# Antibody Fv mutations against a Burkholderiaceae hexapeptide repeat protein

The target was a transferase family hexapeptide repeat protein from Burkholderiaceae.

Target sequence: MAPYRFVYRLIVDWVMGIDIPCRVTLGRGVVLYHSVGIVINEAVKMGDGCIIRHGVTIGNKLGDDGESDPPTIGNRVEFGAGAIVIGDILIGDEAIIGAGSVVTRDVAPGAVVVGNPAREVARHAPRVR

Starting Fv, with heavy (HC) and light (LC) chains each numbered sequentially: VH: EVQLVESGGGLVQPGGSLRLSCAASGFTISDYQIHWVRQAPGKGLEWVAYIRLDRNKKYYADSVKGRFTISADTSKNTAYLQMNSLRAEDTAVYYCARGPDLTGLSGFAYWGQGTLVTVSS VL: DIQMTQSPSSLSASVGDRVTITCRASQSDDIYVAWYQQKPGKAPKLLIYSADWLQSGVPSRFSGSRSGTDFTLTISSLQPEDFATYYCQQNYDLPYTFGQGTKVEIK

Modelled complex:
Amino acid sequence: MAPYRFVYRLIVDWVMGIDIPCRVTLGRGVVLYHSVGIVINEAVKMGDGCIIRHGVTIGNKLGDDGESDPPTIGNRVEFGAGAIVIGDILIGDEAIIGAGSVVTRDVAPGAVVVGNPAREVARHAPRVR
Amino acid sequence: EVQLVESGGGLVQPGGSLRLSCAASGFTISDYQIHWVRQAPGKGLEWVAYIRLDRNKKYYADSVKGRFTISADTSKNTAYLQMNSLRAEDTAVYYCARGPDLTGLSGFAYWGQGTLVTVSS
Amino acid sequence: DIQMTQSPSSLSASVGDRVTITCRASQSDDIYVAWYQQKPGKAPKLLIYSADWLQSGVPSRFSGSRSGTDFTLTISSLQPEDFATYYCQQNYDLPYTFGQGTKVEIK
């Protein structure tokens, strides 16, 4: 049991470049495309059906008062390659985070944000629960 | 069926203390943010404090920091606002409200009926 | 702190009028605003969230919009039940802050 978990960690961390702690809470159906360089803080809460591309960082924000909590992320959120999503912020259902964006503020449901700092450029109606 | 019911308001002298309650039904308070908002007679709305139990986070407006304490009892599904060192300017109707959730409501969609606190000699 | 400057403080209008209420945020773009209606003796009622999303159960005559740091609530055709006080609120950065309110009265 332990040896095969060690081999799994070796493959994931060294060969694939993924750092997702085992205690992190991810929803069902999370898809990792080109999963090199993905870093997700262990206290991140992420819903179902999210899509995460390579080079995405989701984690804490260091401030004057120390480290923040990391984001809380809804269902079916899409993270473009190289996106950085940090801070104690809410990412609404079906938001789309553009490639290379730096997100440090709440994102409304169905919003499309791009840039550094990320700004909303479009908004779509999310599915009603 | 989501409901919030405030209680515990009343008349109190300056320097006194009072504890408000916000009883929640139709949802579990540990899954949401609970906020307190007050409204002085004839005046506008002023945000007071919030609690987020799942992250053990509390935040207070500067006008009440150090005097008010927000807390919750998950077994009773109830949030509390302990108000100490009360001043005349704390006279207001106090509302509790459920804060934003991941469906993207960035506003307060659910409010209690309010409870009046009067601070007067 | 983000300050919300709401205008006008009051207005008089007739049933059927188009009514516009504005809030200006003290900081640059990237905030979200909610709009509330409040009638005497009652708790505020959420109308608009995230600047321009209509809350469930709110009539479509209510709409919100954003232009830079200016946020607008519009009632396309005022109805008798719309005479109330309206508040904007930024709920993006703590502490959350409200505008001072706009009272909409019968002309």

Every structure and binding outcome here was computed, and none was measured.

## Candidate 1: HC L102F and LC L94T

With HC L102F and LC L94T, the binder was predicted to bind more loosely. HC L102, in CDR-H3, had rested against target T72, while LC L94 had no stable contact. The variant could not be placed reliably, so crowding by the larger ring remained conjecture.

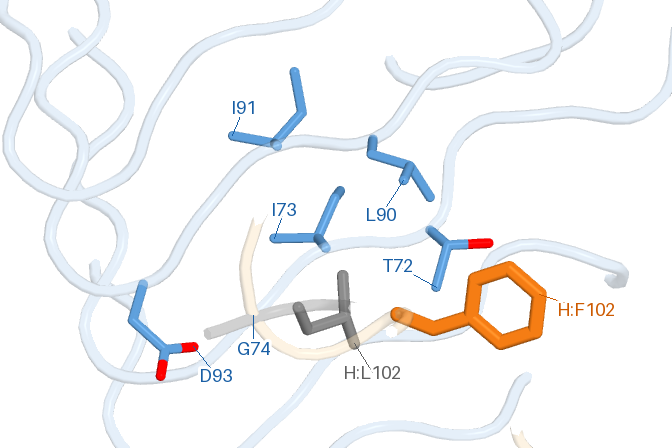
HC L102F on the earlier pose near target T72 and L90, with the old side chain gray, the new one orange and target residues blue. Each close-up shows one of several predicted models, with close polar atoms joined by dashes; the discussion ignores those that don't recur across predictions.

## Candidate 2: LC D29E and LC D30G

LC D29E and LC D30G were predicted to reduce affinity relative to the starting design. In CDR-L1, D29 had formed a salt bridge with target R119, and D30 had grazed it. No dependable pose emerged, but lengthening one acid and removing its neighbor may have disturbed that pairing.

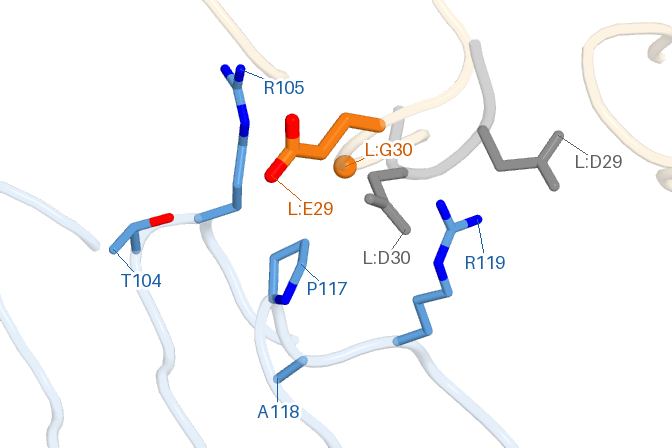
LC D29E and D30G on the earlier pose near target R105 and R119.

## Candidate 3: HC T103E and LC Y32P

For HC T103E with LC Y32P, predicted binding went down. LC Y32 had packed against target D106 and A108 and hydrogen-bonded to the A108 backbone; proline lacks both its aromatic ring and its hydroxyl. HC T103 had skimmed target D93, which a glutamate might repel. The new pose was uncertain.

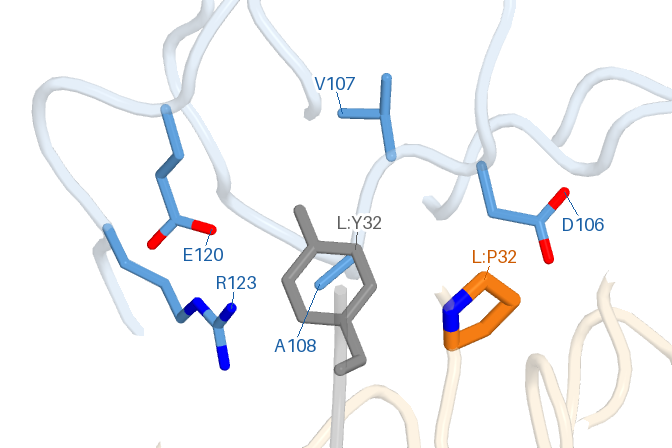
LC Y32P near target D106 and A108.

## Candidate 4: HC D54A and LC D93F

HC D54A and LC D93F loosened the binder's modelled grip. The aspartates, in CDR-H2 and CDR-L3, had formed salt bridges with target K45 and R105, respectively. Neither nonpolar replacement could pair with a charge, though without a trustworthy pose the cause stayed open.

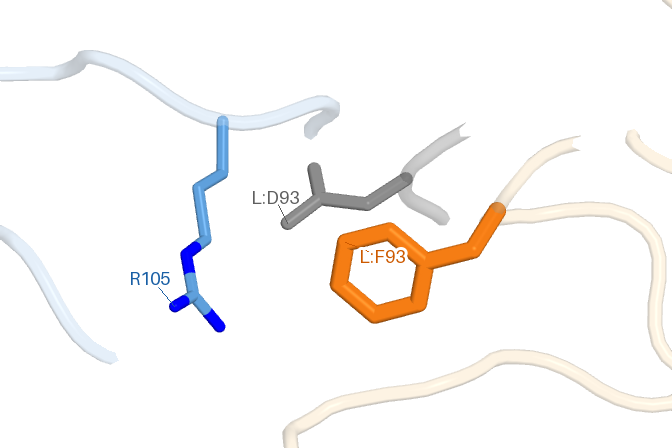
LC D93F beside target R105.

## Candidate 5: HC D54S and LC Y32G

Once HC D54S and LC Y32G were introduced, looser binding was predicted. Serine gave up the charge that had paired with target K45, and glycine removed the ring lying against target D106 and A108. Either could have mattered, and the complex could not be modelled with confidence.

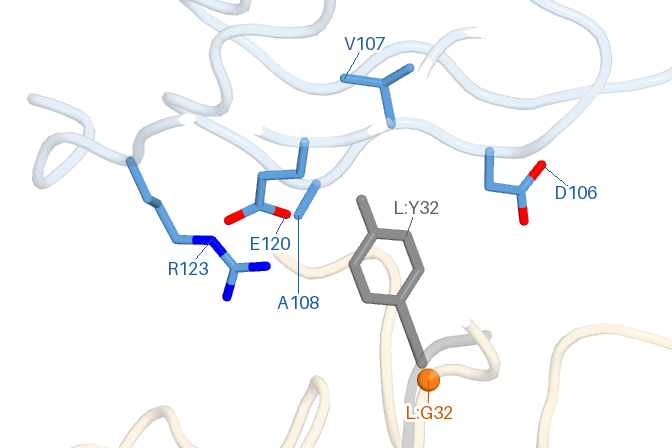
LC Y32G near target D106 and A108.

## Candidate 6: HC G99A and LC W53Y

HC G99A and LC W53Y were predicted to enhance affinity greatly. HC position 99 had no stable contact before or after. In CDR-L2, the tryptophan had spanned target R123 through P126, whereas the tyrosine packed against R123 alone.

The pose shifted. HC D54 took over hydrogen bonding to target T72 from HC R52, which now leaned on target L90. HC R55 lost its salt bridge to target D88, and HC L102 left T72. A smaller ring or a stiffer CDR-H3 may have allowed a better overall fit, but their effects could not be separated. Both mutations were carried forward in the best design so far.

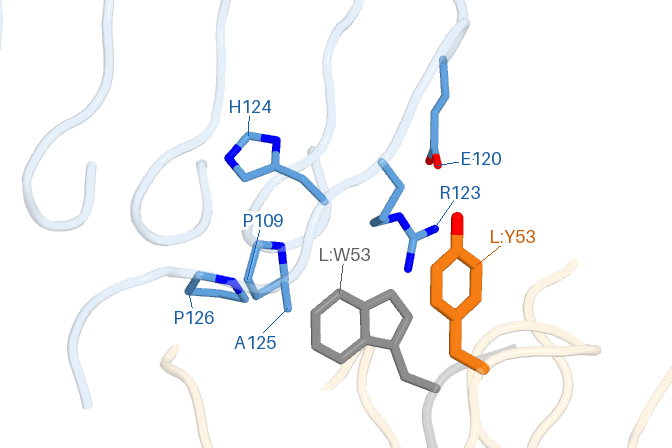
LC W53Y near target R123, H124, A125 and P126.

## Candidate 7: HC Y59F and LC Y49G

With HC Y59F and LC Y49G, predicted binding stayed about level with candidate 6. HC position 59 made no lasting contact either way, and the framework residue LC Y49 had only brushed target R123. LC Y32 now packed against that arginine, perhaps compensating, while HC R55 left target K45. Neither mutation was kept.

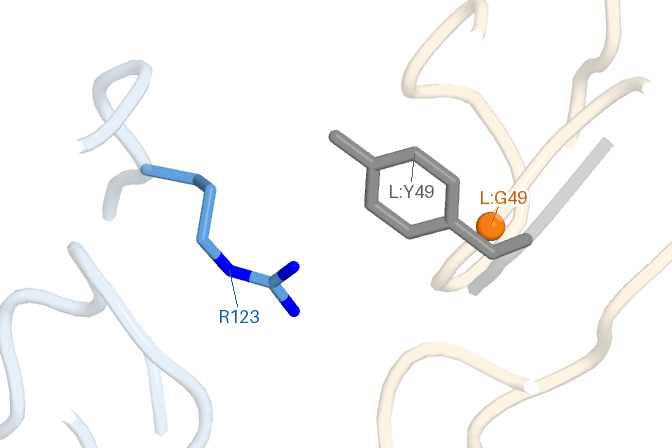
LC Y49G beside target R123.

## Candidate 8: HC D101E and LC D93L

HC D101E and LC D93L left the computed grip much as it was. HC D101 had touched target P109; in a shifted pose, the glutamate lay against the like-charged target D93. The LC leucine lost the salt bridge to target R105. Among other rearrangements, HC D54 regained its bridge to target K45 while HC R52 lost its own to target D88. Gains and losses may have cancelled, and candidate 6 was retained.

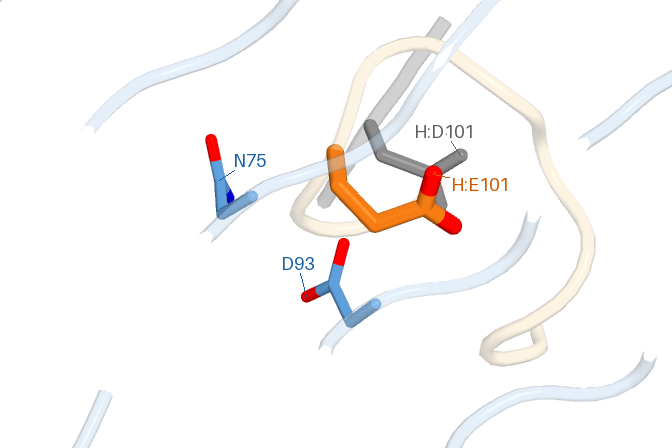
HC D101E near target N75 and D93, with the old binder laid onto the new pose.

## Candidate 9: HC R55L and LC D30G

The variant carrying HC R55L and LC D30G was predicted to bind far more loosely. HC R55, in CDR-H2, had hydrogen-bonded to target T72 and the backbones of A43, P70 and P71, while packing against K45, D69 and P70. Leucine, with no side-chain donors, kept only the D69 contact, and neighboring HC D54 also lost T72.

Glycine removed a salt bridge that LC D30 had by then formed with target R119. The arginine's network looked the larger loss, although it was not tested alone.

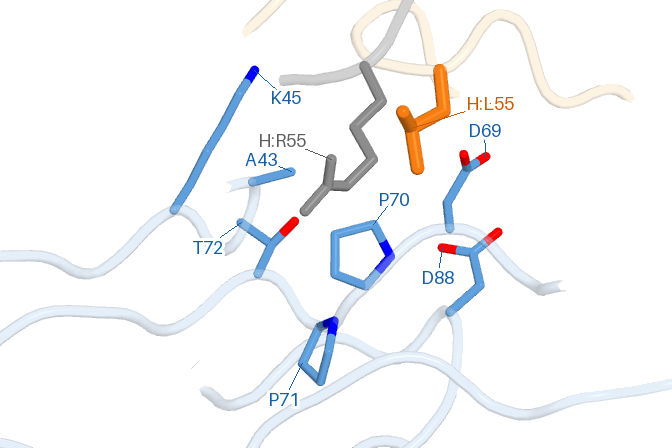
HC R55L near target A43, D69, P70, P71 and T72.

## Candidate 10: HC D101N and HC L105K

Compared with candidate 6, HC D101N and HC L105K were predicted to reduce affinity sharply. In CDR-H3, D101 had rested on target P109, and L105 on target D106 and A108. No reliable pose was found. Lysine may have been costly to bury against the small nonpolar A108, even with D106 nearby.

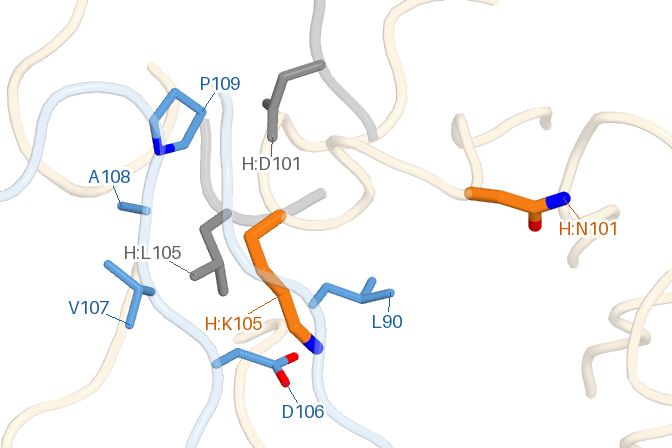
HC D101N and L105K near target D106, A108 and P109.

## Candidate 11: HC S106E and LC Y92W

For HC S106E with LC Y92W, predicted binding went up. The CDR-H3 serine had hardly reached target P109; glutamate packed against it and formed salt bridges with target R123 and R129. HC P100 and LC Y49 also engaged R129, the tyrosine through a hydrogen bond as well as packing.

LC W92 still lay against target R105 but lacked the old tyrosine's hydrogen bond. An acid long enough to reach both arginines was the likelier source of the gain, though this was not isolated. Both mutations entered the best design so far.

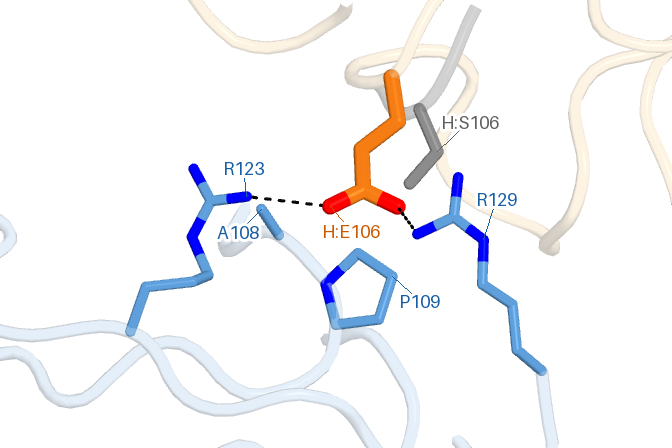
HC S106E near target P109, R123 and R129.

## Candidate 12: HC T103R and LC Y32H

HC T103R and LC Y32H greatly loosened the predicted grip relative to candidate 11. HC T103 had packed against target L90, a contact perhaps ill suited to a long cation. LC Y32 had rested on target A108 and hydrogen-bonded to E120, which the shorter histidine might not reach. The variant's placement was too uncertain to test either idea.

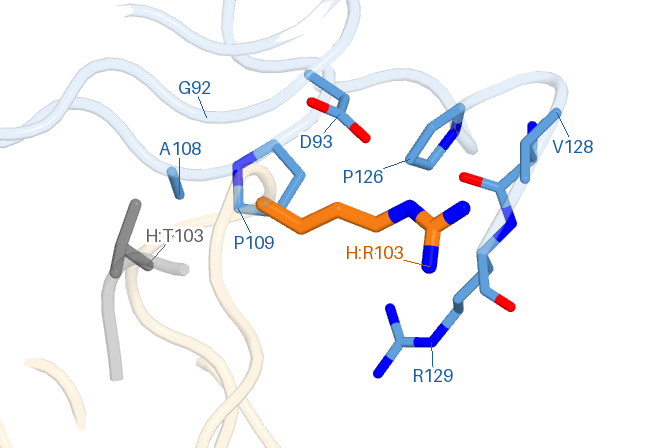
HC T103R on the earlier pose near target D93, P109 and R129.

## Candidate 13: HC L53V and LC W92Y

With HC L53V and the reversion LC W92Y, the binder was expected to bind more loosely. Either ring packed against target R105, and HC position 53 had no consistent contact. Next to it, however, HC D54 lost its hydrogen bonds to target K45 and T72. The branched valine may have altered CDR-H2, but a benefit from tryptophan could not be excluded.

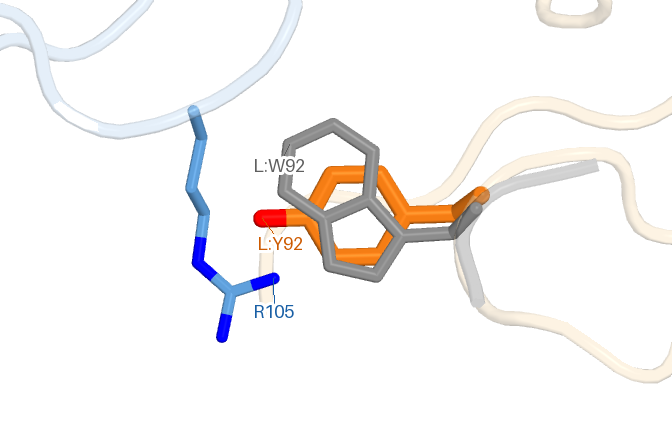
LC W92Y beside target R105.

## Candidate 14: HC K57S and LC Y32G

HC K57S and LC Y32G were predicted to reduce affinity relative to candidate 11. HC K57 had bridged the target acids D69 and D88, whereas the short, neutral serine only grazed D88. Glycine gave up the contacts with target A108 and E120, and LC Y49 lost target R129. Both chains thus shed interactions that plausibly mattered.

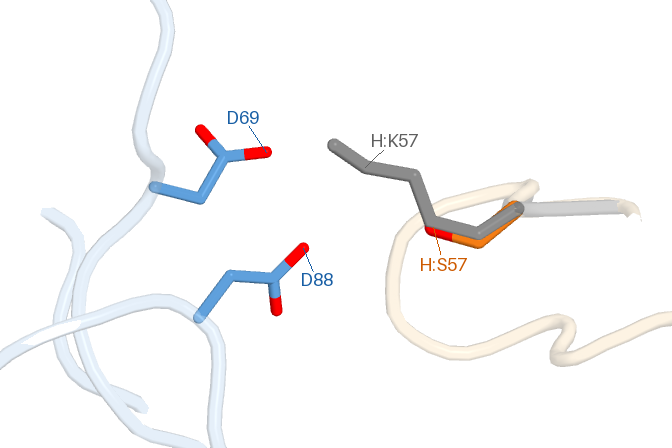
HC K57S near target D69 and D88.

## Candidate 15: HC L105F and LC S50G

For HC L105F with LC S50G, computed binding went down. HC L105 had fitted along target D106, V107 and A108; phenylalanine sat on A108 and P109 instead. Glycine lost the CDR-L2 serine's hydrogen bond to target R123. Salt bridges from HC E106 to R123 and from LC D93 to target R105 also disappeared, suggesting a disturbance beyond the mutated sites.

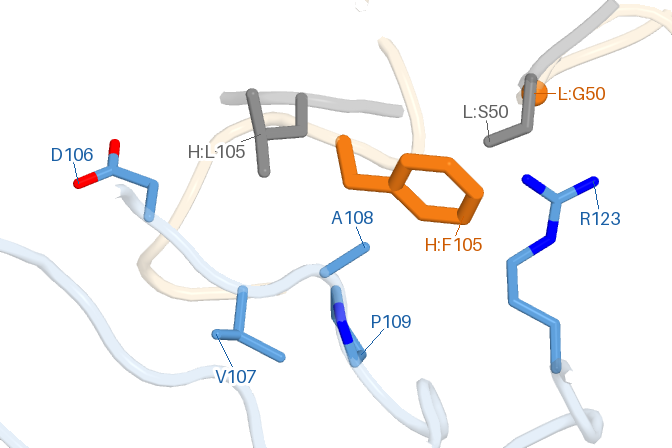
HC L105F and LC S50G near target D106, A108, P109 and R123.

## The resulting design

Candidate 11 was the best overall, combining HC G99A and S106E with LC W53Y and Y92W. It was predicted to bind far better than the starting design, with a confidently modelled interface.

Final sequence: VH: EVQLVESGGGLVQPGGSLRLSCAASGFTISDYQIHWVRQAPGKGLEWVAYIRLDRNKKYYADSVKGRFTISADTSKNTAYLQMNSLRAEDTAVYYCARAPDLTGLEGFAYWGQGTLVTVSS VL: DIQMTQSPSSLSASVGDRVTITCRASQSDDIYVAWYQQKPGKAPKLLIYSADYLQSGVPSRFSGSRSGTDFTLTISSLQPEDFATYYCQQNWDLPYTFGQGTKVEIK

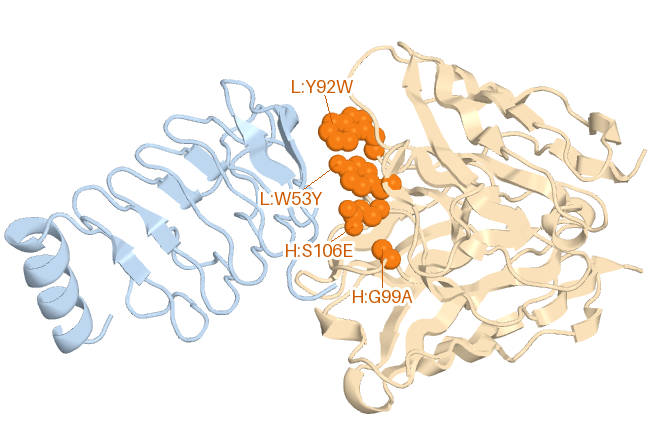
The final complex, with the target pale blue, the binder pale orange and side chains differing from the start as orange spheres.

## What the predictions favored

The predictions favored matching each part of this target's mixed surface, although paired mutations left individual preferences tentative. In CDR-H2, HC R52 and K57 supplied positive charge to target D88, with K57 also reaching D69. HC R55 donated hydrogen bonds to exposed target backbone, and HC D54 engaged target T72.

In CDR-H3, modestly sized side chains suited the nonpolar patches: HC L102 and T103 against target L90, and HC L105 along target D106 to A108. A long acid at HC 106 paired with target R123 and R129. The light chain contributed aromatic packing, with Y32 on target A108, Y49 on R129, Y53 on R123 and W92 on R105, while LC S50 hydrogen-bonded to R123. The salt bridge from LC D93 appeared more dispensable.

The predictions argued against removing the HC R55 or K57 side-chain donors, placing bulky or charged residues at HC 102, 103 or 105, and replacing LC Y32 with proline, glycine or histidine.